# Shaping a minibinder against the maturation factor HypA

HypA is a maturation factor that helps deliver nickel to hydrogenases. The target here came from a bacterium of the PVC group, and its sequence may represent one domain of the protein.

Target sequence: MHELGIAETILQRVEAIRVENGAVGIAAVQLQIGDLSGVDVFSLELAFGVATENTRFADTRWEFERIAASVACRACGATTTPDGPFPICMACDSTDVEIVAGRELMIDTVEVASTAD

Starting minibinder, 70 residues: QSVTFGRRDGERWFAVSEPARRVRDGDREVLRVREALLSVRPDDLEEIARFLRRLGGEEWAEQFRRRAAQ

Predicted complex (target, then binder):
């Protein structure tokens, strides 16, 4: 599944961040997911449930912010927000667009756990 | 900042981030990371660079271009 591989990649990055910063654990991770990223947030959340089972991340909260898409049309010059998952100009229906927002797949912040004393 | 180029399950990934900053939010300790992860296809390199410029400025775009050229 596409989202399981993405979740595992994100976990590897979060673990590296934890180690590099001397954190003992991770309480939460805030992710930013663009509407044109090709990532389904519901599926990604389920994937984290699977990928974190029986790991140090089993109790980590995964928090998601959706980022609205914005495309700049090369054919007509308009900047519009597609109403579906495909980057298309809503003014002229051209597919000759540049994605200026909505590609995001970001680890924004990581909340470290207090010591487990 | 840091720049990582990797591969997972046959898919090529590019990661770029700022150095993590510790920020205290009340009783919580938070690391501000801002790590972008992007799937990389050969035909998308310049579009990816332009997108990264919007996220992290010319430095992110230049680091991507250098790594993609290697």
């Amino acid at each position: 599944m596409h989202e399981l591989g993405i979740a595992e990649t994100i976990l590897q990055r979060v673990e590296a961040i934890r180690v590099e910063n001397g954190a003992v654990g991770i309480a939460a991770v805030q992710l930013q997911i663009g509407d044109l990223s090709g990532v389904d947030v519901f599926s990604l959340e389920l994937a984290f449930g699977v990928a974190t089972e029986n790991t140090r991340f089993a109790d980590t909260r995964w928090e998601f912010e959706r980022i609205a898409a914005s495309v700049a049309c090369r054919a007509c010059g308009a900047t519009t927000t597609p109403d579906g998952p495909f980057p298309i100009c809503m003014a002229c229906d051209s597919t000759d667009v540049e994605i200026v927002a909505g590609r995001e797949l970001m680890i924004d912040t990581v909340e470290v756990a207090s010591t487990a004393d | 900042q840091s720049v990582t180029f990797g591969r997972r399950d046959g898919e090529r990934w590019f990661a770029v981030s700022e150095p993590a900053r510790r920020v205290r939010d009340g009783d919580r300790e938070v690391l501000r990371v801002r790590e972008a992860l992007l799937s990389v296809r050969p035909d998308d390199l310049e579009e990816i660079a332009r997108f990264l410029r919007r996220l992290g400025g010319e430095e992110w775009a230049e680091q991507f271009r250098r790594r993609a050229a290697q």

The site comprised the target's strands from Glu98 to Val112, the face of its N-terminal helix and nearby loops. Every structure and binding outcome below was computed, and none was measured. Each variant carried mutations in the current lead, initially the starting binder.

## 1. Positions 8 and 54

The first variant had tyrosine in place of Arg8 and alanine in place of Arg54. Arg8 had hydrogen-bonded to target Gly5 and Thr9 and paired with target Glu8, while Arg54 had formed a salt bridge with target Glu98 and rested on target Val100.

Predicted affinity stood below that of the current lead, which was kept. Tyr8 touched only target Gly5, and Ala54 scarcely reached target Val100. Lost contact at either position could have been responsible.

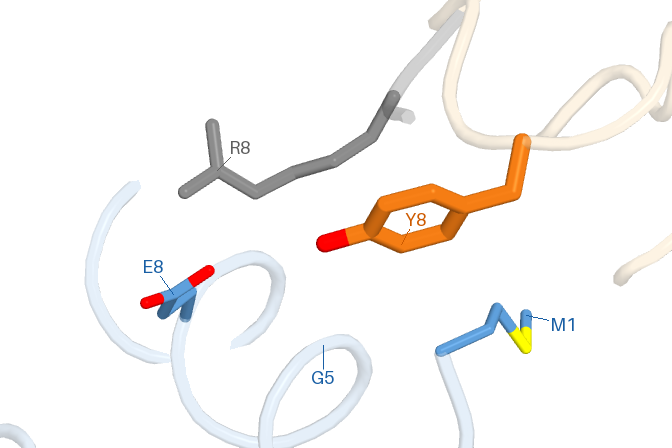
Tyrosine (orange) in place of Arg8 (gray) near target Met1, Gly5 and Glu8 (blue), with the old binder laid onto the new pose. These views use one predicted model apiece and draw its polar contacts as dashes; the description keeps to bonds found in a majority of the models.

## 2. Positions 22 and 51

Glutamate went in place of Arg22, which had hydrogen-bonded to the backbone of target Asn21, and glutamine in place of Phe51, which had covered target Val100, Ala101, Arg103 and Glu104.

Under these mutations, modelled affinity went down sharply, and both were discarded. Neither new residue held a steady contact, and binder Glu47 and Arg50 lost their salt bridges. Removing the aromatic ring may have unseated the binder's helix, although its effect was not isolated.

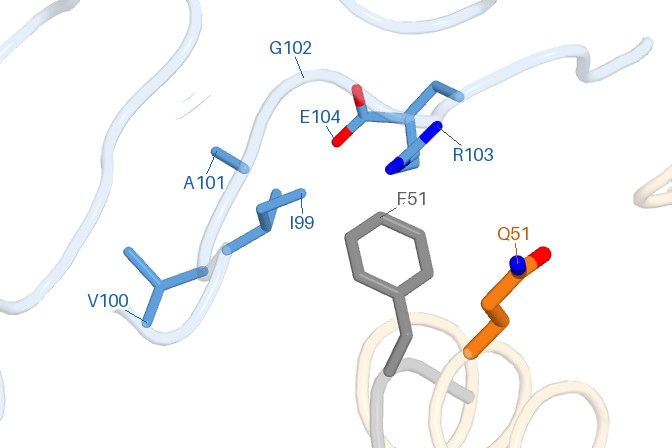
Glutamine in place of Phe51, beside target residues Ile99 to Glu104.

## 3. Positions 34 and 54

This variant carried histidine in place of Arg34, whose backbone paired with target Ile107 and Asp108, and phenylalanine in place of Arg54, the partner of target Glu98 and Val100.

In the prediction, it performed like the current lead and was not adopted. His34 kept the backbone bonds and touched target Met106, while Phe54 lay against both former partners. New packing may have offset the salt bridges lost at binder positions 54 and 32.

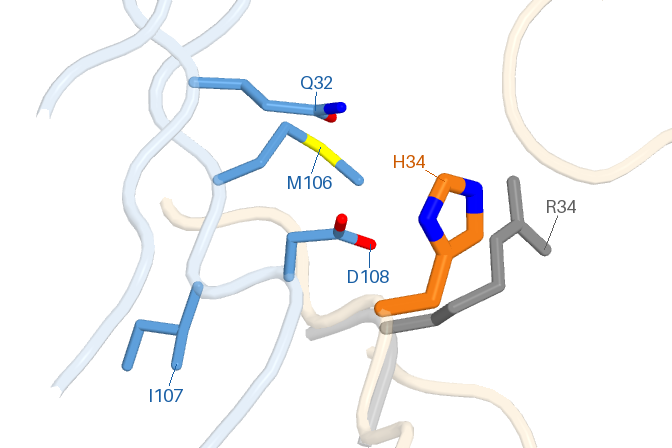
Histidine in place of Arg34, with target Met106, Ile107 and Asp108.

## 4. Position 30

Leucine was put in place of Val30, a strand residue lying against target Thr109 and Glu111.

Computed affinity increased, and this variant became the current lead. Leu30 touched the same residues, while binder Arg8 lost its hydrogen bond to target Thr9. The longer side chain plausibly covered the neighbouring strand more fully, though the contacts alone did not explain the gain.

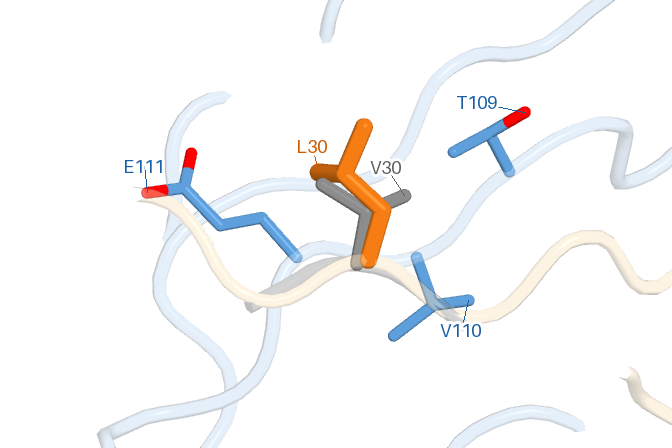
Leucine in place of Val30, with target Thr109, Val110 and Glu111.

## 5. Positions 4 and 38

Proline went in place of Thr4 and phenylalanine in place of Leu38. Neither strand position had been in steady contact with the target.

Expected affinity stood below that of the current lead, so the pair was dropped. Neither newcomer engaged the target, and binder Ile48 left target Arg103. Proline lacks a backbone amide hydrogen and may have disturbed the binder's own sheet.

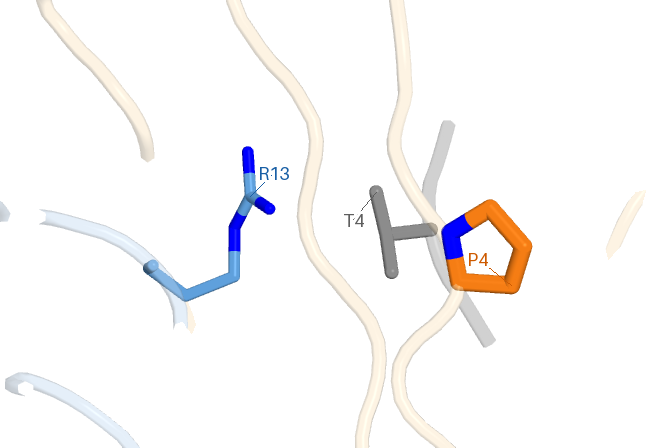
Proline in place of Thr4, shown with target Arg13.

## 6. Positions 31 and 37

The variant had phenylalanine in place of Leu31, which touched target Asn21 and Val112, and threonine in place of Leu37, which nestled among target Ile10, Arg13, Leu105 and Ile107.

Predicted affinity went down steeply, leaving the lead unchanged. Phe31 preserved its position's contacts, but Thr37 retained only the backbone bond to target Leu105. A small polar residue probably left this largely hydrophobic patch unfilled, although the ring at 31 may also have contributed.

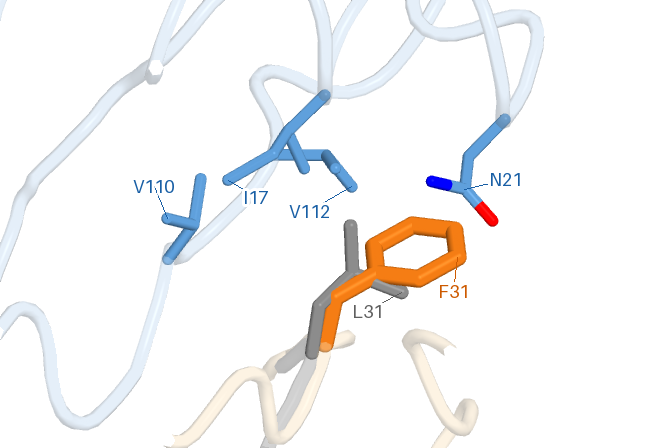
Phenylalanine in place of Leu31, with target Ile17, Asn21, Val110 and Val112.

## 7. Positions 28 and 31

Glutamate was introduced in place of Arg28, the salt-bridge partner of target Glu111, and methionine in place of Leu31, beside target Asn21 and Val112.

The binder was predicted to underperform the current lead by a wide margin and was set aside. No reliable bound arrangement emerged. Repulsion between binder Glu28 and target Glu111 was a plausible cause, inseparable here from the loss of leucine.

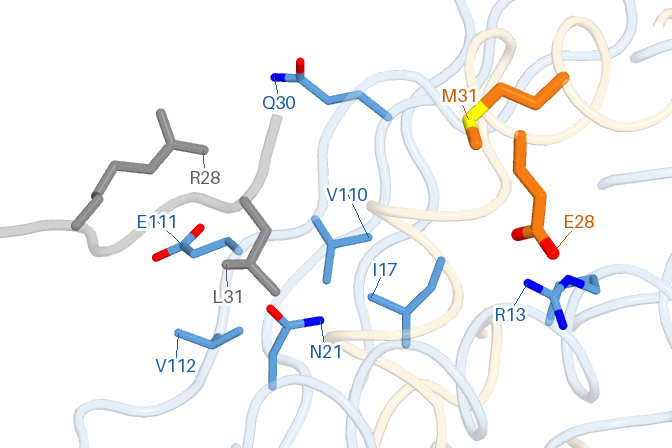
Methionine in place of Leu31 and glutamate in place of Arg28, overlaid on the earlier pose near target Asn21, Glu111 and Val112.

## 8. Positions 31 and 55

Valine went in place of Leu31, the neighbour of target Asn21 and Val112, and arginine in place of Leu55, a helix residue resting on target Met106.

Relative to the current lead, modelled affinity decreased greatly, and neither mutation was kept. The binder could not be placed with confidence. Shortening one hydrophobic contact and putting a charge into another may both have been costly.

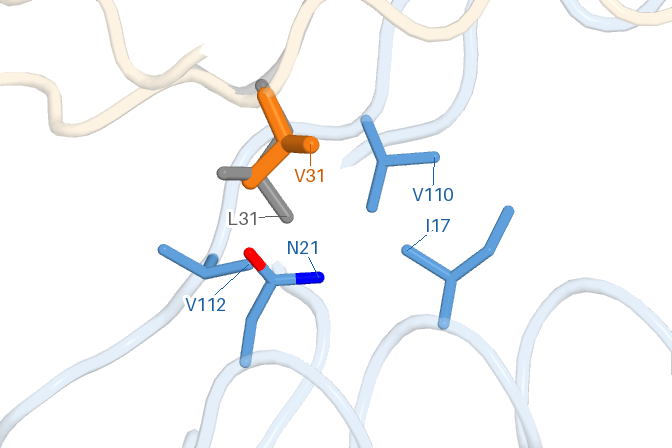
Valine in place of Leu31, with target Ile17, Asn21, Val110 and Val112.

## 9. Positions 28 and 30

This variant had leucine in place of Arg28, which paired with target Glu111, and the original valine in place of Leu30, which covered target Thr109 and Glu111.

Computed affinity stood below that of the current lead, which remained. Leu28 touched target Glu111 without a salt bridge, and Val30 reached only target Thr109. Undoing the earlier gain probably contributed, perhaps alongside the missing charge pair.

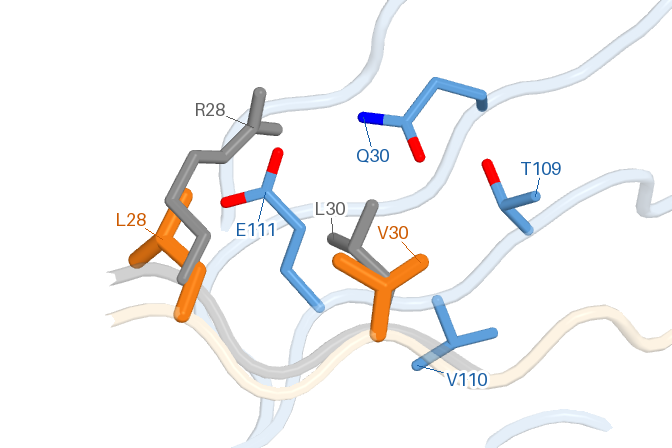
Valine in place of Leu30 and leucine in place of Arg28, with target Thr109, Val110 and Glu111.

## 10. Positions 5 and 15

Leucine was put in place of Phe5, which had no lasting target contact, and aspartate in place of Ala15, which grazed target Arg13.

Under these mutations, expected affinity went down markedly, and the variant was dropped. There was no dependable complex to explain why. Damage to the binder's fold was one possibility, since aspartate is poorly suited to strands.

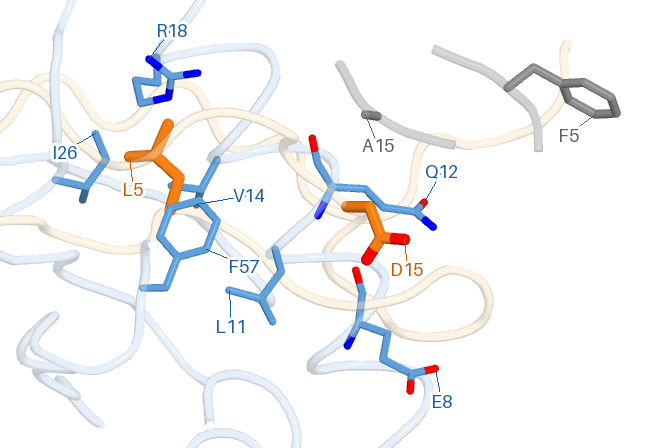
Leucine in place of Phe5 and aspartate in place of Ala15, overlaid on the earlier pose with target Glu8, Leu11, Gln12 and Val14.

## 11. Positions 36 and 54

Phenylalanine went in place of Ala36, which sat against target Met106, and leucine in place of Arg54, next to target Glu98 and Val100.

In the model, the binder fell far short of the current lead and was not retained. Phe36 spread over target Arg103, Glu104 and Met106, Leu54 kept only target Val100, and binder Arg50 lost its salt bridge. Because variant 3 had tolerated losing Arg54, excess bulk at 36 seemed the likelier cause.

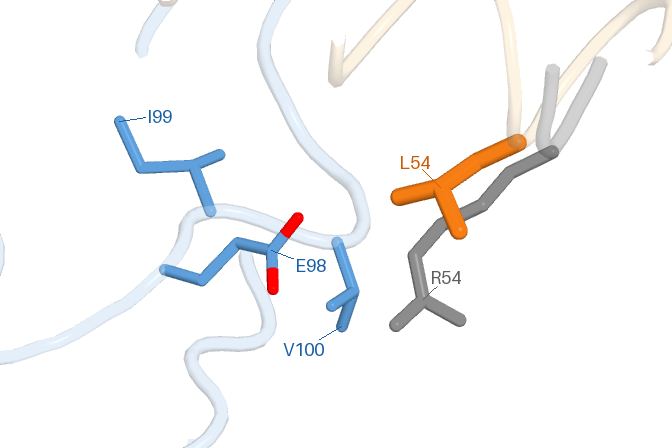
Leucine in place of Arg54, with target Glu98, Ile99 and Val100.

## 12. Position 55

The sole mutation was alanine in place of Leu55, which leaned on target Met106.

Predicted affinity decreased substantially, so leucine stayed. Ala55 made no stable contact, and binder Ile48 and Phe51 parted from target Arg103 and Val100, respectively. Leucine's hydrophobic bulk apparently helped seat the helix, consistent with variant 8.

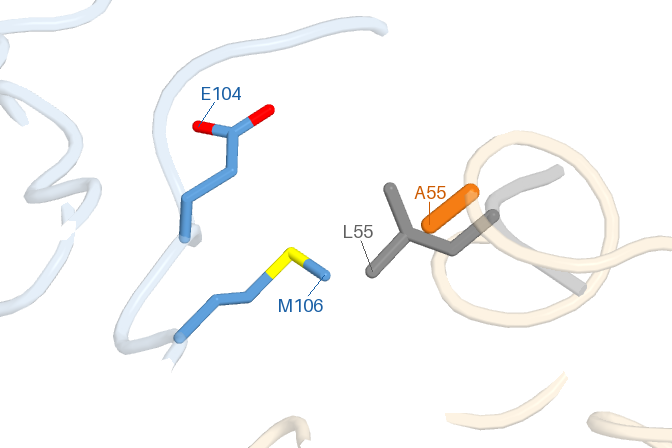
Alanine in place of Leu55, with target Glu104 and Met106.

## 13. Position 32

Isoleucine was introduced in place of Arg32, a strand residue salt-bridged to target Asp108.

Modelled affinity stood level with that of the current lead, which was retained. Ile32 only brushed target Asp108 and Thr109, while binder Leu31 gained packing against target Val110. The salt bridge seemed to contribute little overall, as is common when water competes for the charges.

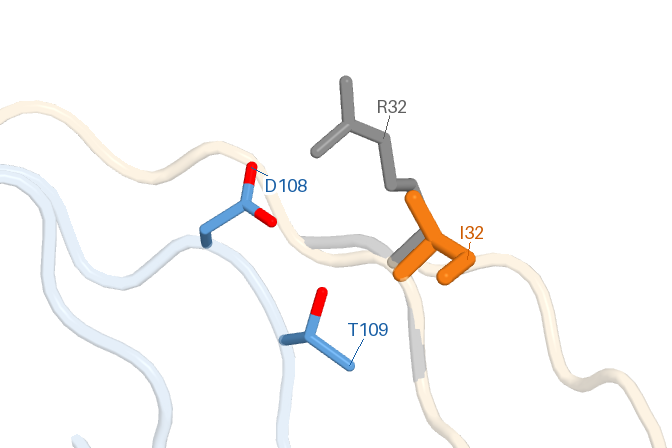
Isoleucine in place of Arg32, with target Asp108 and Thr109.

## 14. Positions 8 and 37

The variant had isoleucine in place of Arg8, by now only skimming target Gly5 and Thr9, and phenylalanine in place of Leu37, amid target Ile10, Arg13, Leu105 and Ile107.

Computed affinity went up, and both mutations entered the current lead. Ile8 settled against Gly5, Ile6 and Thr9 of the target's helix, while Phe37 kept leucine's partners. Better nonpolar coverage of the helix, fuller packing beside it, or both could explain the gain.

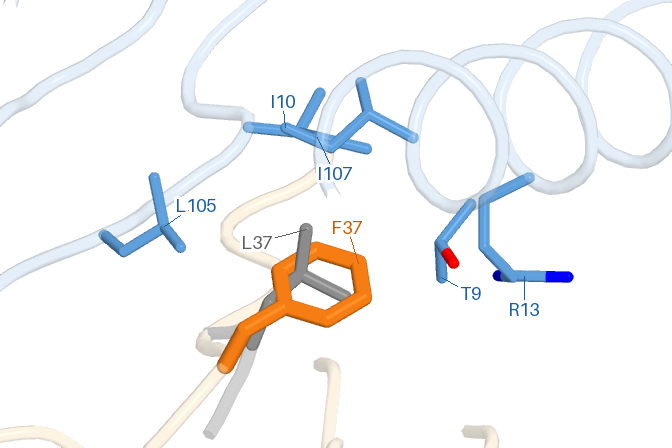
Phenylalanine in place of Leu37, with target Ile10, Arg13, Leu105 and Ile107.

## 15. Positions 15 and 54

Serine went in place of Ala15, then without a steady partner, and histidine in place of Arg54, which engaged target Glu98, Val100 and the Ile99 backbone.

The binder was predicted to perform like the current lead and did not replace it. Ser15 remained unengaged, while His54 hydrogen-bonded to target Glu98 and covered target Val100. As in variant 3, a ring reaching both residues appeared an adequate substitute for arginine.

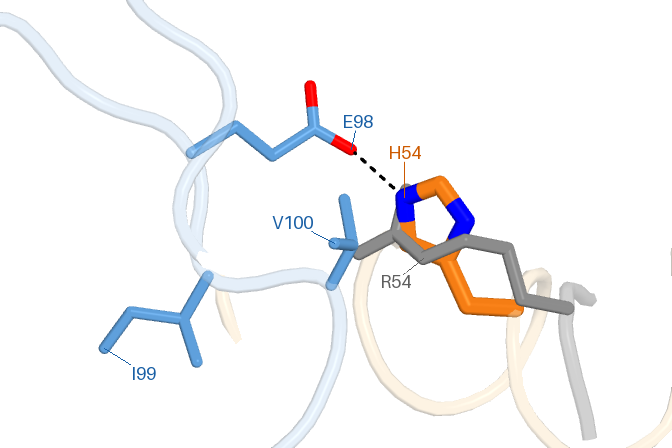
Histidine in place of Arg54, with target Glu98, Ile99 and Val100.

## 16. Positions 6 and 36

Tyrosine was put in place of Gly6, a strand residue lacking stable target contact, and valine in place of Ala36, beside target Met106.

Expected affinity increased, making this variant the current lead. Tyr6 lay across target Thr9 and Arg13, and Val36 reached target Glu104 as well as Met106. Both residues suit strands and added contact surface, so either may have helped.

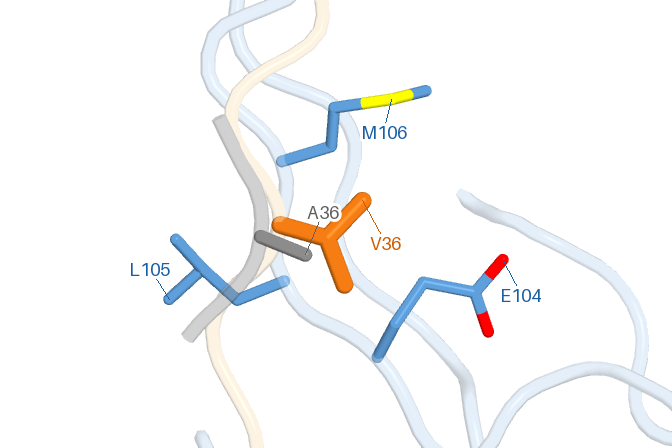
Valine in place of Ala36, with target Glu104, Leu105 and Met106.

## 17. Position 34

Phenylalanine went in place of Arg34, which lay along target Met106 and shared backbone hydrogen bonds with target Ile107 and Asp108.

Predicted affinity stood far below that of the current lead, and arginine was kept. No trustworthy pose was obtained. Since histidine had been tolerated in an earlier lead, this position may need some polarity, though the mechanism remained unclear.

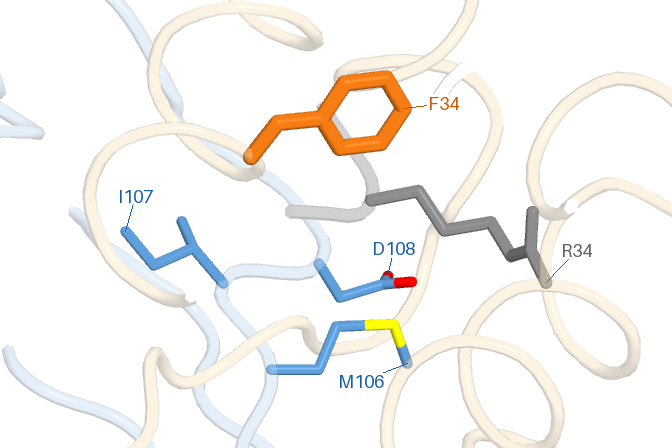
Phenylalanine in place of Arg34, overlaid on the earlier pose with target Met106, Ile107 and Asp108.

## 18. Positions 20 and 38

This variant carried valine in place of Ala20, a loop residue with no regular target partner, and valine in place of Leu38, now touching target Arg103 and Glu104.

Modelled affinity held steady, and the lead was unchanged. Val20 grazed target Asn21, while Val38 lost leucine's contacts, suggesting that these were peripheral.

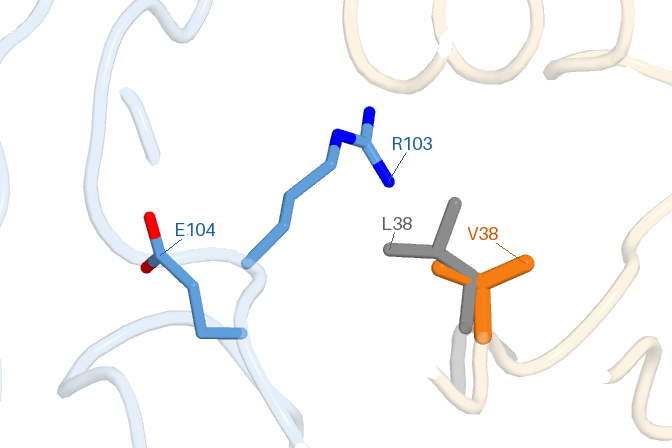
Valine in place of Leu38, with target Arg103 and Glu104.

## What HypA asked of a binder

The best design was variant 16, predicted to bind far better than the starting minibinder. It had acquired Tyr6, Ile8, Leu30, Val36 and Phe37.

Final sequence: QSVTFYRIDGERWFAVSEPARRVRDGDRELLRVREVFLSVRPDDLEEIARFLRRLGGEEWAEQFRRRAAQ

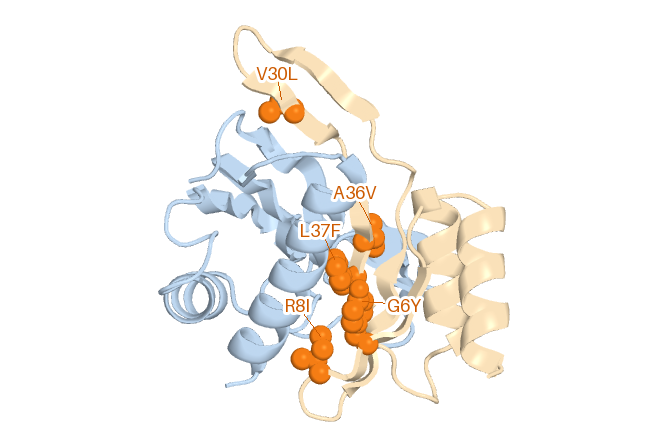
The final complex, with the target pale blue, the binder pale orange and side chains differing from the start as orange spheres.

The predictions favored backbone pairing of binder residues 29 to 37 with target Leu105 to Val112, reinforced by hydrophobic side chains: leucine at 30 and 31, a compact residue at 36 and a large one at 37. Binder Tyr6 and Ile8 covered the target's helix, while binder Phe51 and Leu55 held the binder's helix against the target's strands. Of these side chains, only Leu30 and Leu55 were tested singly.

Among charged residues, the predictions favored keeping binder Arg28 opposite target Glu111, whereas the salt bridges from positions 32 and 54 were replaceable. They disfavored alanine at 55 and phenylalanine at 34. On the weaker evidence of paired mutations, they also disfavored polar residues at 37 or 51, an aromatic ring at 36, replacement of Leu31, and proline or aspartate in the binder's first two strands.